# Side-chain swaps in a minibinder against LD-carboxypeptidase

The target was LD-carboxypeptidase from Gammaproteobacteria.

Target sequence: MSVLFPPRLAPGDVIGVTAPSSGVPEHLHPRLELAIKNLKKRGYQVREGRCLRSQHKNKSATKFSRVEELMSYLTDPDIKAVMPRWGGDLAMELLDLIDFDLLSRSKPKWFVGFSDLSTLHFPLTTISGWATLHGPNLMDLGAQKLDATTQAVWEILESNRGTVIKQYSSTAFQADENQWGTASDGGFNLTQKTQWKRLDGVTSSLTFSGKLIGGCLEIISRLAGTPFGNVPLFKASNSPQGIILYFENVEMAPCELTRALFSLRLQGWFDNLNGVLIGRSAAPDVSDPTKHNYLDALKAAFENIAVPVLYDVDIGHIPPQISLVNGADATVFFAENGSWVTQQL

Starting binder sequence: LKELQLELIREMMRPVHRVEDDPEQLEPAEEEMEEIMEEFEEIRENLTSPRDRRRFKAFMEDLAENVQEHLEWRLEQREDDDDDDDDRRRRR

A model of the two together, with the target as the first chain:
Amino acid sequence: MSVLFPPRLAPGDVIGVTAPSSGVPEHLHPRLELAIKNLKKRGYQVREGRCLRSQHKNKSATKFSRVEELMSYLTDPDIKAVMPRWGGDLAMELLDLIDFDLLSRSKPKWFVGFSDLSTLHFPLTTISGWATLHGPNLMDLGAQKLDATTQAVWEILESNRGTVIKQYSSTAFQADENQWGTASDGGFNLTQKTQWKRLDGVTSSLTFSGKLIGGCLEIISRLAGTPFGNVPLFKASNSPQGIILYFENVEMAPCELTRALFSLRLQGWFDNLNGVLIGRSAAPDVSDPTKHNYLDALKAAFENIAVPVLYDVDIGHIPPQISLVNGADATVFFAENGSWVTQQL
Amino acid sequence: LKELQLELIREMMRPVHRVEDDPEQLEPAEEEMEEIMEEFEEIRENLTSPRDRRRFKAFMEDLAENVQEHLEWRLEQREDDDDDDDDRRRRR
Repeated sequence: MSVLFPPRLAPGDVIGVTAPSSGVPEHLHPRLELAIKNLKKRGYQVREGRCLRSQHKNKSATKFSRVEELMSYLTDPDIKAVMPRWGGDLAMELLDLIDFDLLSRSKPKWFVGFSDLSTLHFPLTTISGWATLHGPNLMDLGAQKLDATTQAVWEILESNRGTVIKQYSSTAFQADENQWGTASDGGFNLTQKTQWKRLDGVTSSLTFSGKLIGGCLEIISRLAGTPFGNVPLFKASNSPQGIILYFENVEMAPCELTRALFSLRLQGWFDNLNGVLIGRSAAPDVSDPTKHNYLDALKAAFENIAVPVLYDVDIGHIPPQISLVNGADATVFFAENGSWVTQQL
Repeated sequence: LKELQLELIREMMRPVHRVEDDPEQLEPAEEEMEEIMEEFEEIRENLTSPRDRRRFKAFMEDLAENVQEHLEWRLEQREDDDDDDDDRRRRR
């Protein structure tokens, strides 16, 4: 079974902007307008969904409205990419309404985002067979100037199939809680030195390769055991090449994180992996040395599993993040003085 | 069954969108929704599986209730936006 890659985006192509999870509250409409303007400046046409600007009960619209708009965009031959504005909490309500089997017989298009959008990335790749792009949400693109790591999403979207894309570890990351620095049109406030790390504590370089699959841990851990999170089947379908699993923790305290990771471990997700990439955790850590902390959670989850594991990688809610294509063949190189990932489109 | 569910959703969203665009269209939109539901009730009765007939009936009821609640909420939002005195908290 092979993953199908969407065609590259070209000038004049239509990008569908929708909100399958939460919508854009009014105070963020200026940011949304700038993001849409930036797409148009890049040469794209934009189709704005009806769900985009509404918000009620933590969702943009009813599940029926959201799924109608999403399926319309995913099946419309005139729309070349779907870029949800942001995540949220409730995209999962759509899963039993979406026809992923129909999509498996449809021409793929780019679906771009992260966070709650992992809810849709996973079955789009593991059931429908589409490569999907785990990367910046539309709202992240609403800056006057983007950092180089975030900007690299465009190289992936605009390159022909067969191209090998290389992305380097970022030089700095945003440690503060401000989402886009200090201005409504600002980029990320990158002030802390980035350092990818090996979980085994060794500092020498290493390399591993495999097909990428992953997403937001809060999401994929809740998809596990459902038809929409069947990583064991995806892994079997990609033998002997193997897979690289990636994820990031947003809000789980260390004990809850351990339980989520052990749920995946006990379901066989960590069996025969070629490697693991773990993003920076957005949750507060525990400084008391007598208590279970973030690093304890990671070490417990991978204890006695012979797999390369990197953490503090540029993935997830602590920006910036490299753009990762679910279903792409990738090579990861770790070194203390700078790391990189290649992906073949 | 999934294809039929999505078809009904698509059909029902057309009159819903018409009301969202123009509240004066509510009455003709409700008539169209009733016609759509009658058409799909006939389709449901002709499904061969008793389980599918029950599942689609529950789906149609959930969709109809959801659409009604949505339109009530959207029309209340327009009244709230036009009237500076009103509390915008939605009630069932």

All structures and effects on binding described here were computed rather than measured.

## Step 1: S49A

The starting binder served as the template, meaning the best design so far. Its loop residue S49 had no stable contact with the target. On this prediction, S49A would make binding essentially no different. Alanine also stayed clear of the target, suggesting that the interface did not need this hydroxyl. The template was kept.

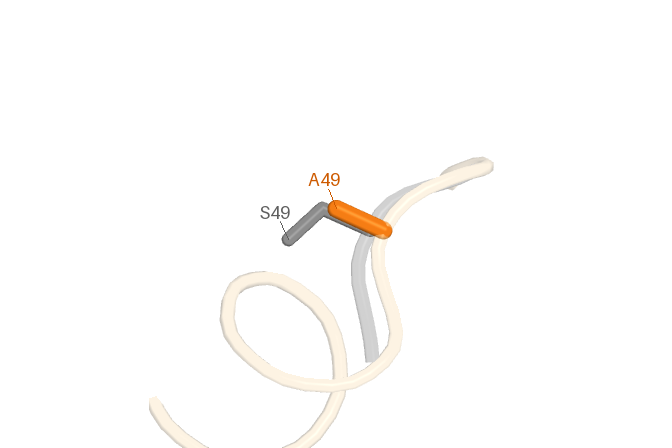
S49A, with the old side chain gray and the new one orange; target residues, blue in other close-ups, are too distant to appear. Each close-up shows one of several predicted models, with close polar atoms joined by dashes; the text goes by what most predictions agree on, which may be fewer bonds.

## Step 2: K2E, I9T and F59L

In binder helix 1, K2 hydrogen-bonded to the backbone of target D96 and lay against L97, I98 and D99, while I9 touched target F64, V67 and E68. F59, in helix 3, also met target F64. Carrying K2E, I9T and F59L, the binder was expected to attach far less firmly.

The variant could not be placed reliably on the target and was dropped. Reversing a charge beside two target aspartates and reducing the nonpolar surface around target F64 were both plausible causes.

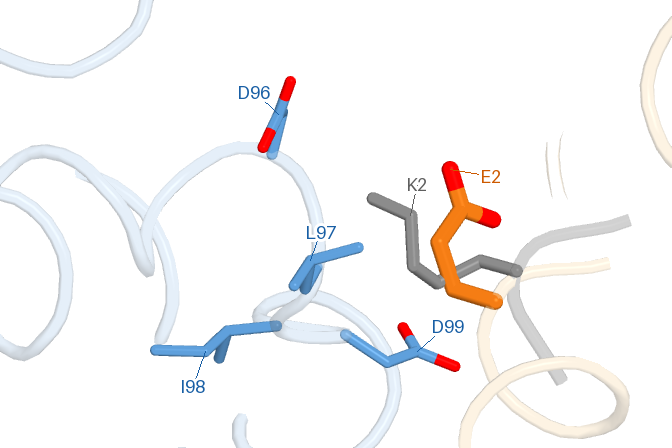
K2E with target D96, L97, I98 and D99.

## Step 3: L6I, R10M and E20Q

Along helix 1, L6 rested against target M71 and D99, R10 grazed target E68, and E20 formed a salt bridge with target R50. The L6I/R10M/E20Q variant showed a large loss in predicted affinity.

M10 settled against target E68, M71 and S72, but I6 only skimmed target V67, L97 and D99, and neutral Q20 scarcely reached target R50. Target L97 exchanged binder K2 for F59, and binder I9 lost target V67. Poorer packing and the missing salt bridge probably outweighed the additions. The template stood.

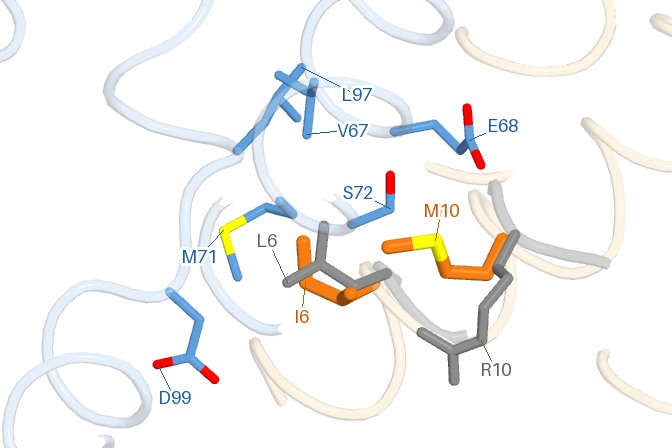
L6I and R10M with target V67, E68, M71, S72, L97 and D99.

## Step 4: D62S, L63F and R90K

In helix 3, D62 formed a salt bridge with target K63, both D62 and L63 touched target F64, and R90 had no lasting partner on the target. On this prediction, D62S, L63F and R90K together would make binding weaker.

The binder shifted, with F63 still against target F64 and neither S62 nor K90 engaged. The lost charge pair was a likely cause, although the bulk of F63 may have contributed. No swap was retained.

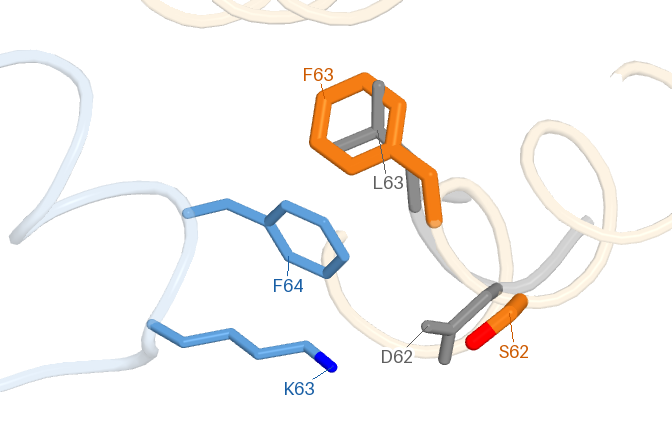
D62S and L63F with target K63 and F64.

## Step 5: E45G

Binder E45, in helix 2, made no persistent target contact. Carrying E45G, the binder was predicted to attach about as firmly as before. Glycine added no contact, but the binder moved and its H17 lost a hydrogen bond to target R50, suggesting that this bond mattered little. The template was unchanged.

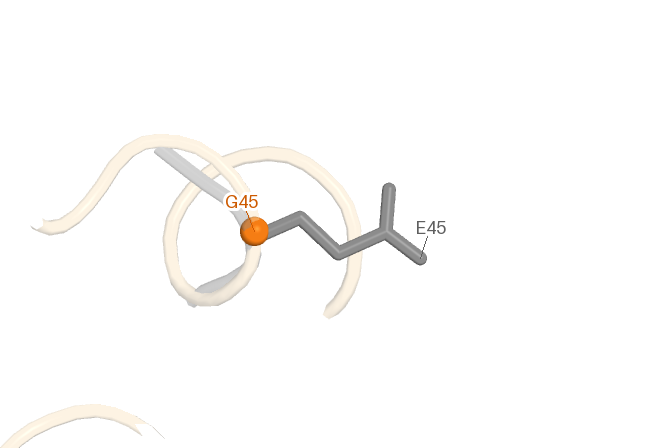
E45G, with no target residue near enough to draw.

## Step 6: I43V

I43, also in helix 2, lay outside the interface. The I43V variant showed no appreciable change in computed affinity. Although the binder shifted, valine remained off the target, which probably explained why the smaller side chain was tolerated. The template kept I43.

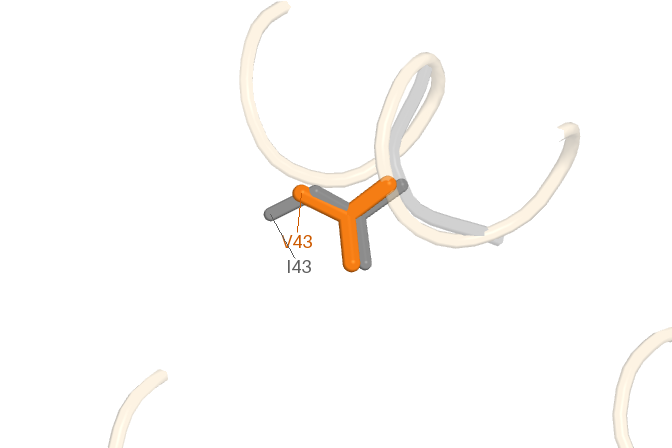
I43V, with no target residue within drawing range.

## Step 7: F59N

The ring of binder F59, in helix 3, leaned against target F64. On this prediction, F59N would make binding weaker. Asparagine held no stable target contact, and the binder changed position. This single swap suggested that a small polar amide could not replace nonpolar packing against the target's ring. F59 stayed.

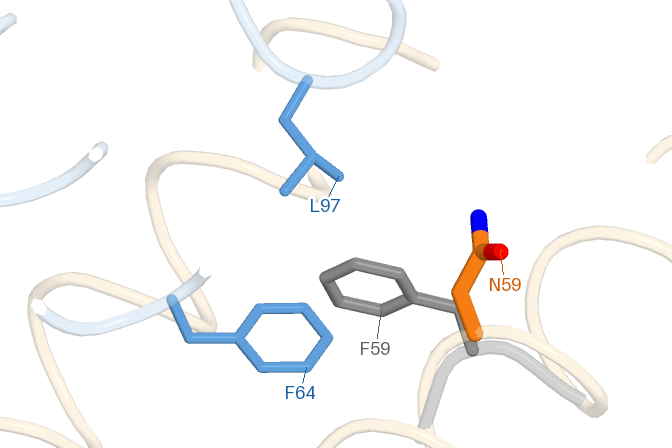
F59N with target F64 and L97.

## Step 8: M13R

M13, in helix 1, lay against target S65 and E68. Carrying M13R, the binder was expected to attach much less firmly.

Arginine touched target E68 and formed a salt bridge with it, but lost S65. The binder also shifted, separating its K2 from target I98. The fit of the uncharged methionine apparently mattered more than an added charge pair, and the swap was discarded.

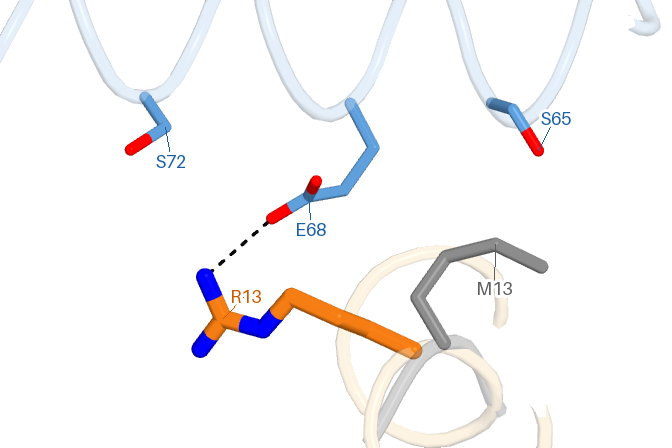
M13R with target S65, E68 and S72.

## Step 9: H17Y, E20D and D62W

In helix 1, H17 and E20 held target R50 through a hydrogen bond and a salt bridge, respectively. In helix 3, D62 paired with target K63 and touched F64. The H17Y/E20D/D62W variant showed a loss in predicted affinity.

Y17 lay against target R50 and hydrogen-bonded to E68, while W62 spread over target K63, F64 and L97. The shorter D20 no longer reached its partner. The added aromatic contacts seemingly did not repay the lost salt bridges, and the template stood.

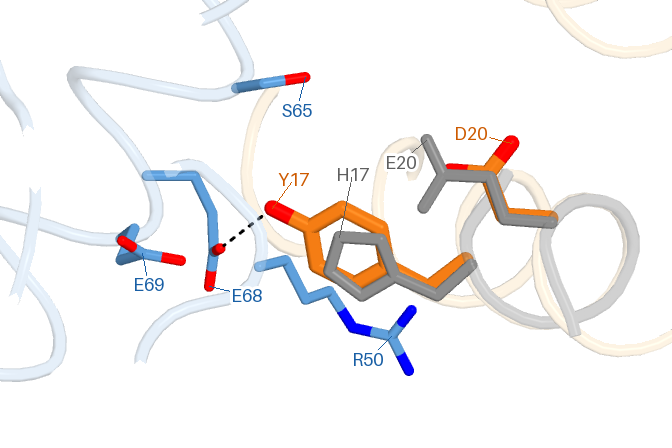
H17Y and E20D with target R50, S65, E68 and E69.

## Step 10: K2Y, I9F and M13R

Along helix 1, K2 engaged target D96 through D99, I9 met target F64, V67 and E68, and M13 touched target S65 and E68. On this prediction, combining K2Y, I9F and M13R would make binding far weaker.

No dependable bound arrangement emerged, so new contacts could not be assigned. M13R had been costly alone and may have sufficed, leaving the effect of the two aromatic swaps unresolved. None was carried forward.

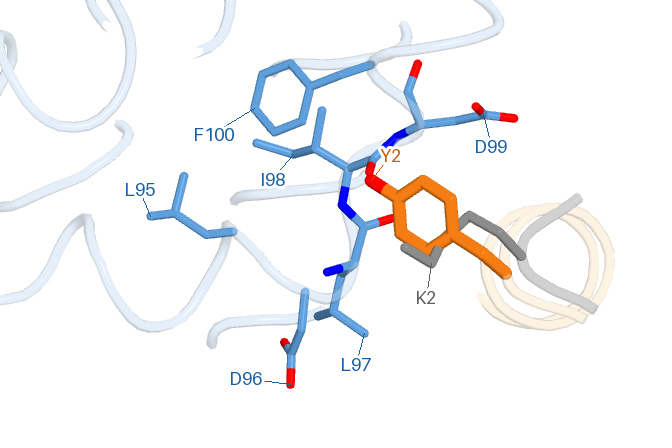
K2Y, with the variant overlaid on the template's pose, beside target L95, D96, L97, I98, D99 and F100.

## Step 11: L6M, N66H and H70E

L6, in helix 1, contacted target M71 and D99. In helix 3, N66 touched target F64 and H70 touched target T62. Carrying L6M, N66H and H70E, the binder was predicted to attach more firmly.

M6 nestled against target V67 and M71, H66 spanned target T62 and F64, and E70 hydrogen-bonded to target T62 and S65. Binder K2 lost target L97, and H17 lost its hydrogen bond to target R50. Flexible methionine plausibly suited the nonpolar patch, and the carboxylate the target's hydroxyls, but no swap was isolated. This variant became the template.

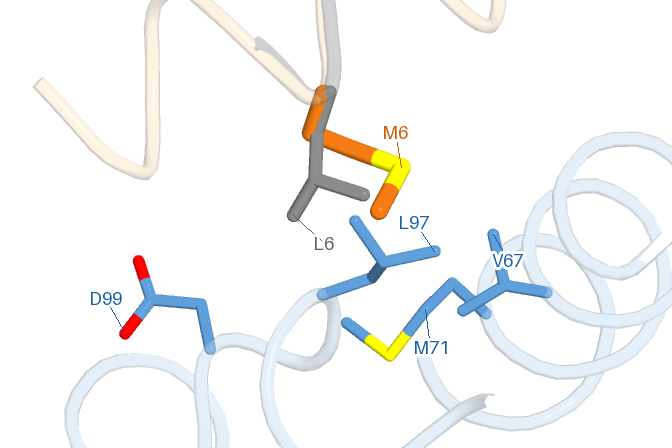
L6M with target V67, M71, L97 and D99.

## Step 12: D86G

D86, late in helix 3, had no regular contact with the target. The D86G variant showed essentially no change in modelled affinity from the new template. Glycine likewise touched nothing on the target, and any added flexibility was presumably too remote to matter. The swap was not adopted.

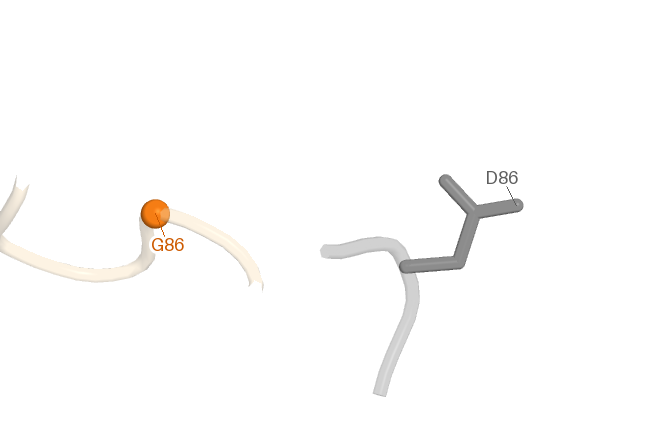
D86G, with the old binder overlaid on the new pose and no target residue close enough to show.

## Step 13: K2Y, L63F and R74Y

K2, in helix 1, hydrogen-bonded to the backbone of target D96 and touched D99. In helix 3, L63 met target F64, while R74 brushed target S54 and A61. On this prediction, K2Y, L63F and R74Y together would make binding much weaker.

The variant's placement was too uncertain for contacts to explain the result. Every variant lacking K2 had behaved this way, hinting that lysine suited the acidic target loop, though it was never swapped alone. The template was retained.

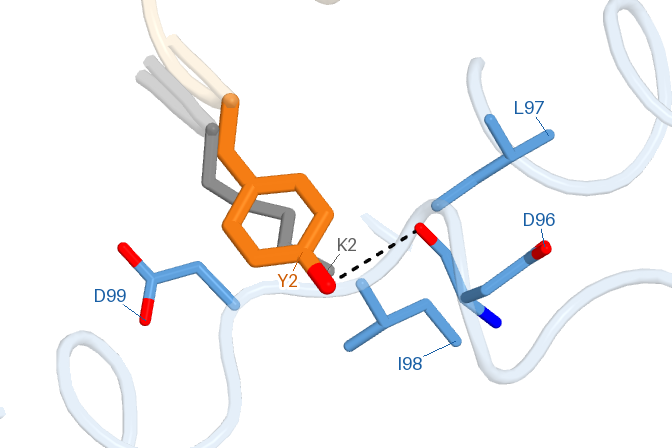
K2Y with target D96, L97, I98 and D99.

## Step 14: M6I, H17F and D62N

In helix 1, M6 touched target V67 and M71, and H17 lay against target R50. D62, in helix 3, paired with target K63 and contacted F64. Carrying M6I, H17F and D62N, the binder was expected to attach far less firmly.

I6 met only target D99, F17 stayed on target R50, and N62 merely grazed target K63 and F64. The binder shifted, moving its K2 hydrogen bond from the backbone of target D96 to that of I98. As in step 3, β-branched isoleucine missed target M71, which probably compounded the loss of the salt bridge. All three swaps were dropped.

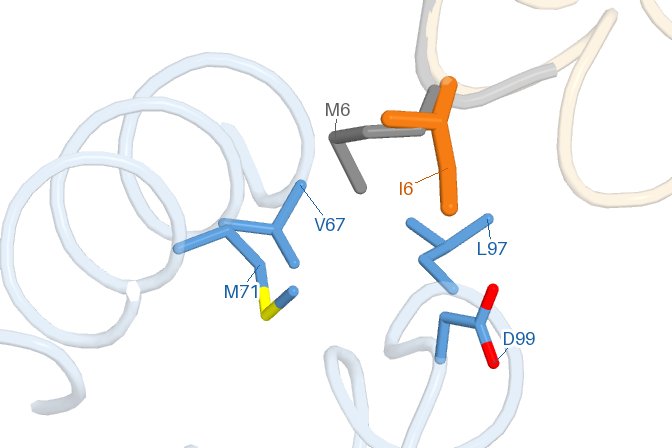
M6I with target V67, M71, L97 and D99.

## Step 15: Q77D

Q77, in helix 3, had no sustained target contact. The Q77D variant showed a gain in predicted affinity.

Aspartate lay against target H56 and hydrogen-bonded to it. Binder W73 gained contact with target A61 and T62, while E70 traded its bond to target S65 for one to the T62 backbone. Binder I9 lost target V67. The short carboxylate probably suited the histidine and helped seat helix 3 along the target loop. The swap was kept.

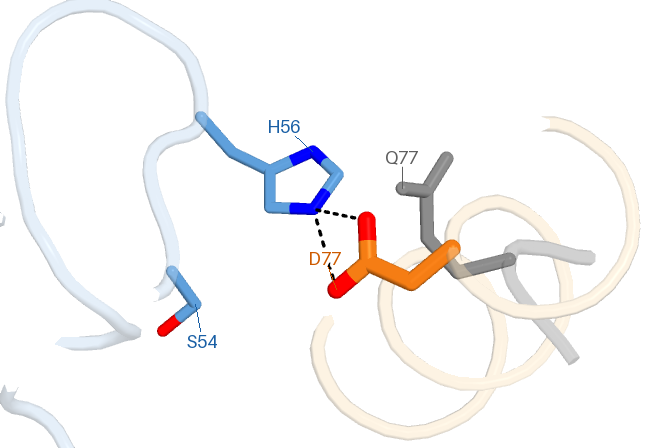
Q77D with target S54 and H56.

## The design carrying L6M, N66H, H70E and Q77D

The best design combined the swaps of steps 11 and 15. Its interface was modelled with confidence, and it was predicted to bind far more strongly than the starting binder.

Final binder sequence: LKELQMELIREMMRPVHRVEDDPEQLEPAEEEMEEIMEEFEEIRENLTSPRDRRRFKAFMEDLAEHVQEELEWRLEDREDDDDDDDDRRRRR

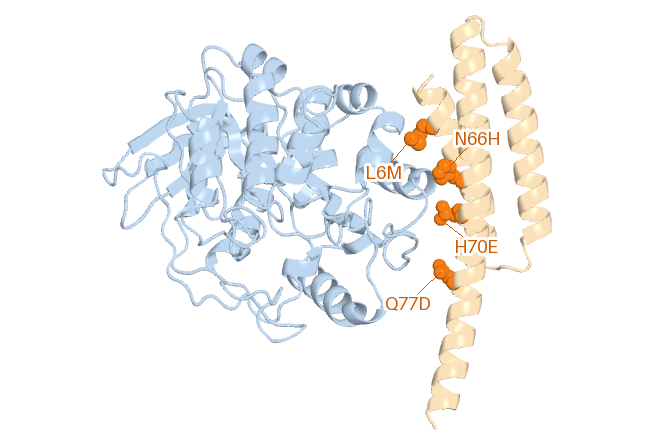
The whole final complex, with the target pale blue, the binder pale orange and the side chains changed by L6M, N66H, H70E and Q77D as orange spheres.

The predictions favored nonpolar side chains around target F64, supplied by binder I9, M13, F59 and L63, with flexible M6 against target V67 and M71. Around these, they favored binder K2 beside target D96 and D99, acidic E20 and D21 opposite target R50, and acidic D62 opposite target K63. Along the target loop from S54 to T62, the preferred binder offered rings at H66 and W73 and hydrogen-bonding groups at E70, R74 and D77. Single swaps supported M13, F59 and D77 directly, whereas the other preferences rested on combined swaps or modelled contacts.

The predictions disfavored arginine at binder position 13, despite its salt bridge, and asparagine at 59. With less certainty, they argued against replacing K2, placing isoleucine at 6, shortening or neutralizing E20, and removing the charge at 62. Swaps away from the interface, at 43, 45, 49 and 86, offered no predicted benefit.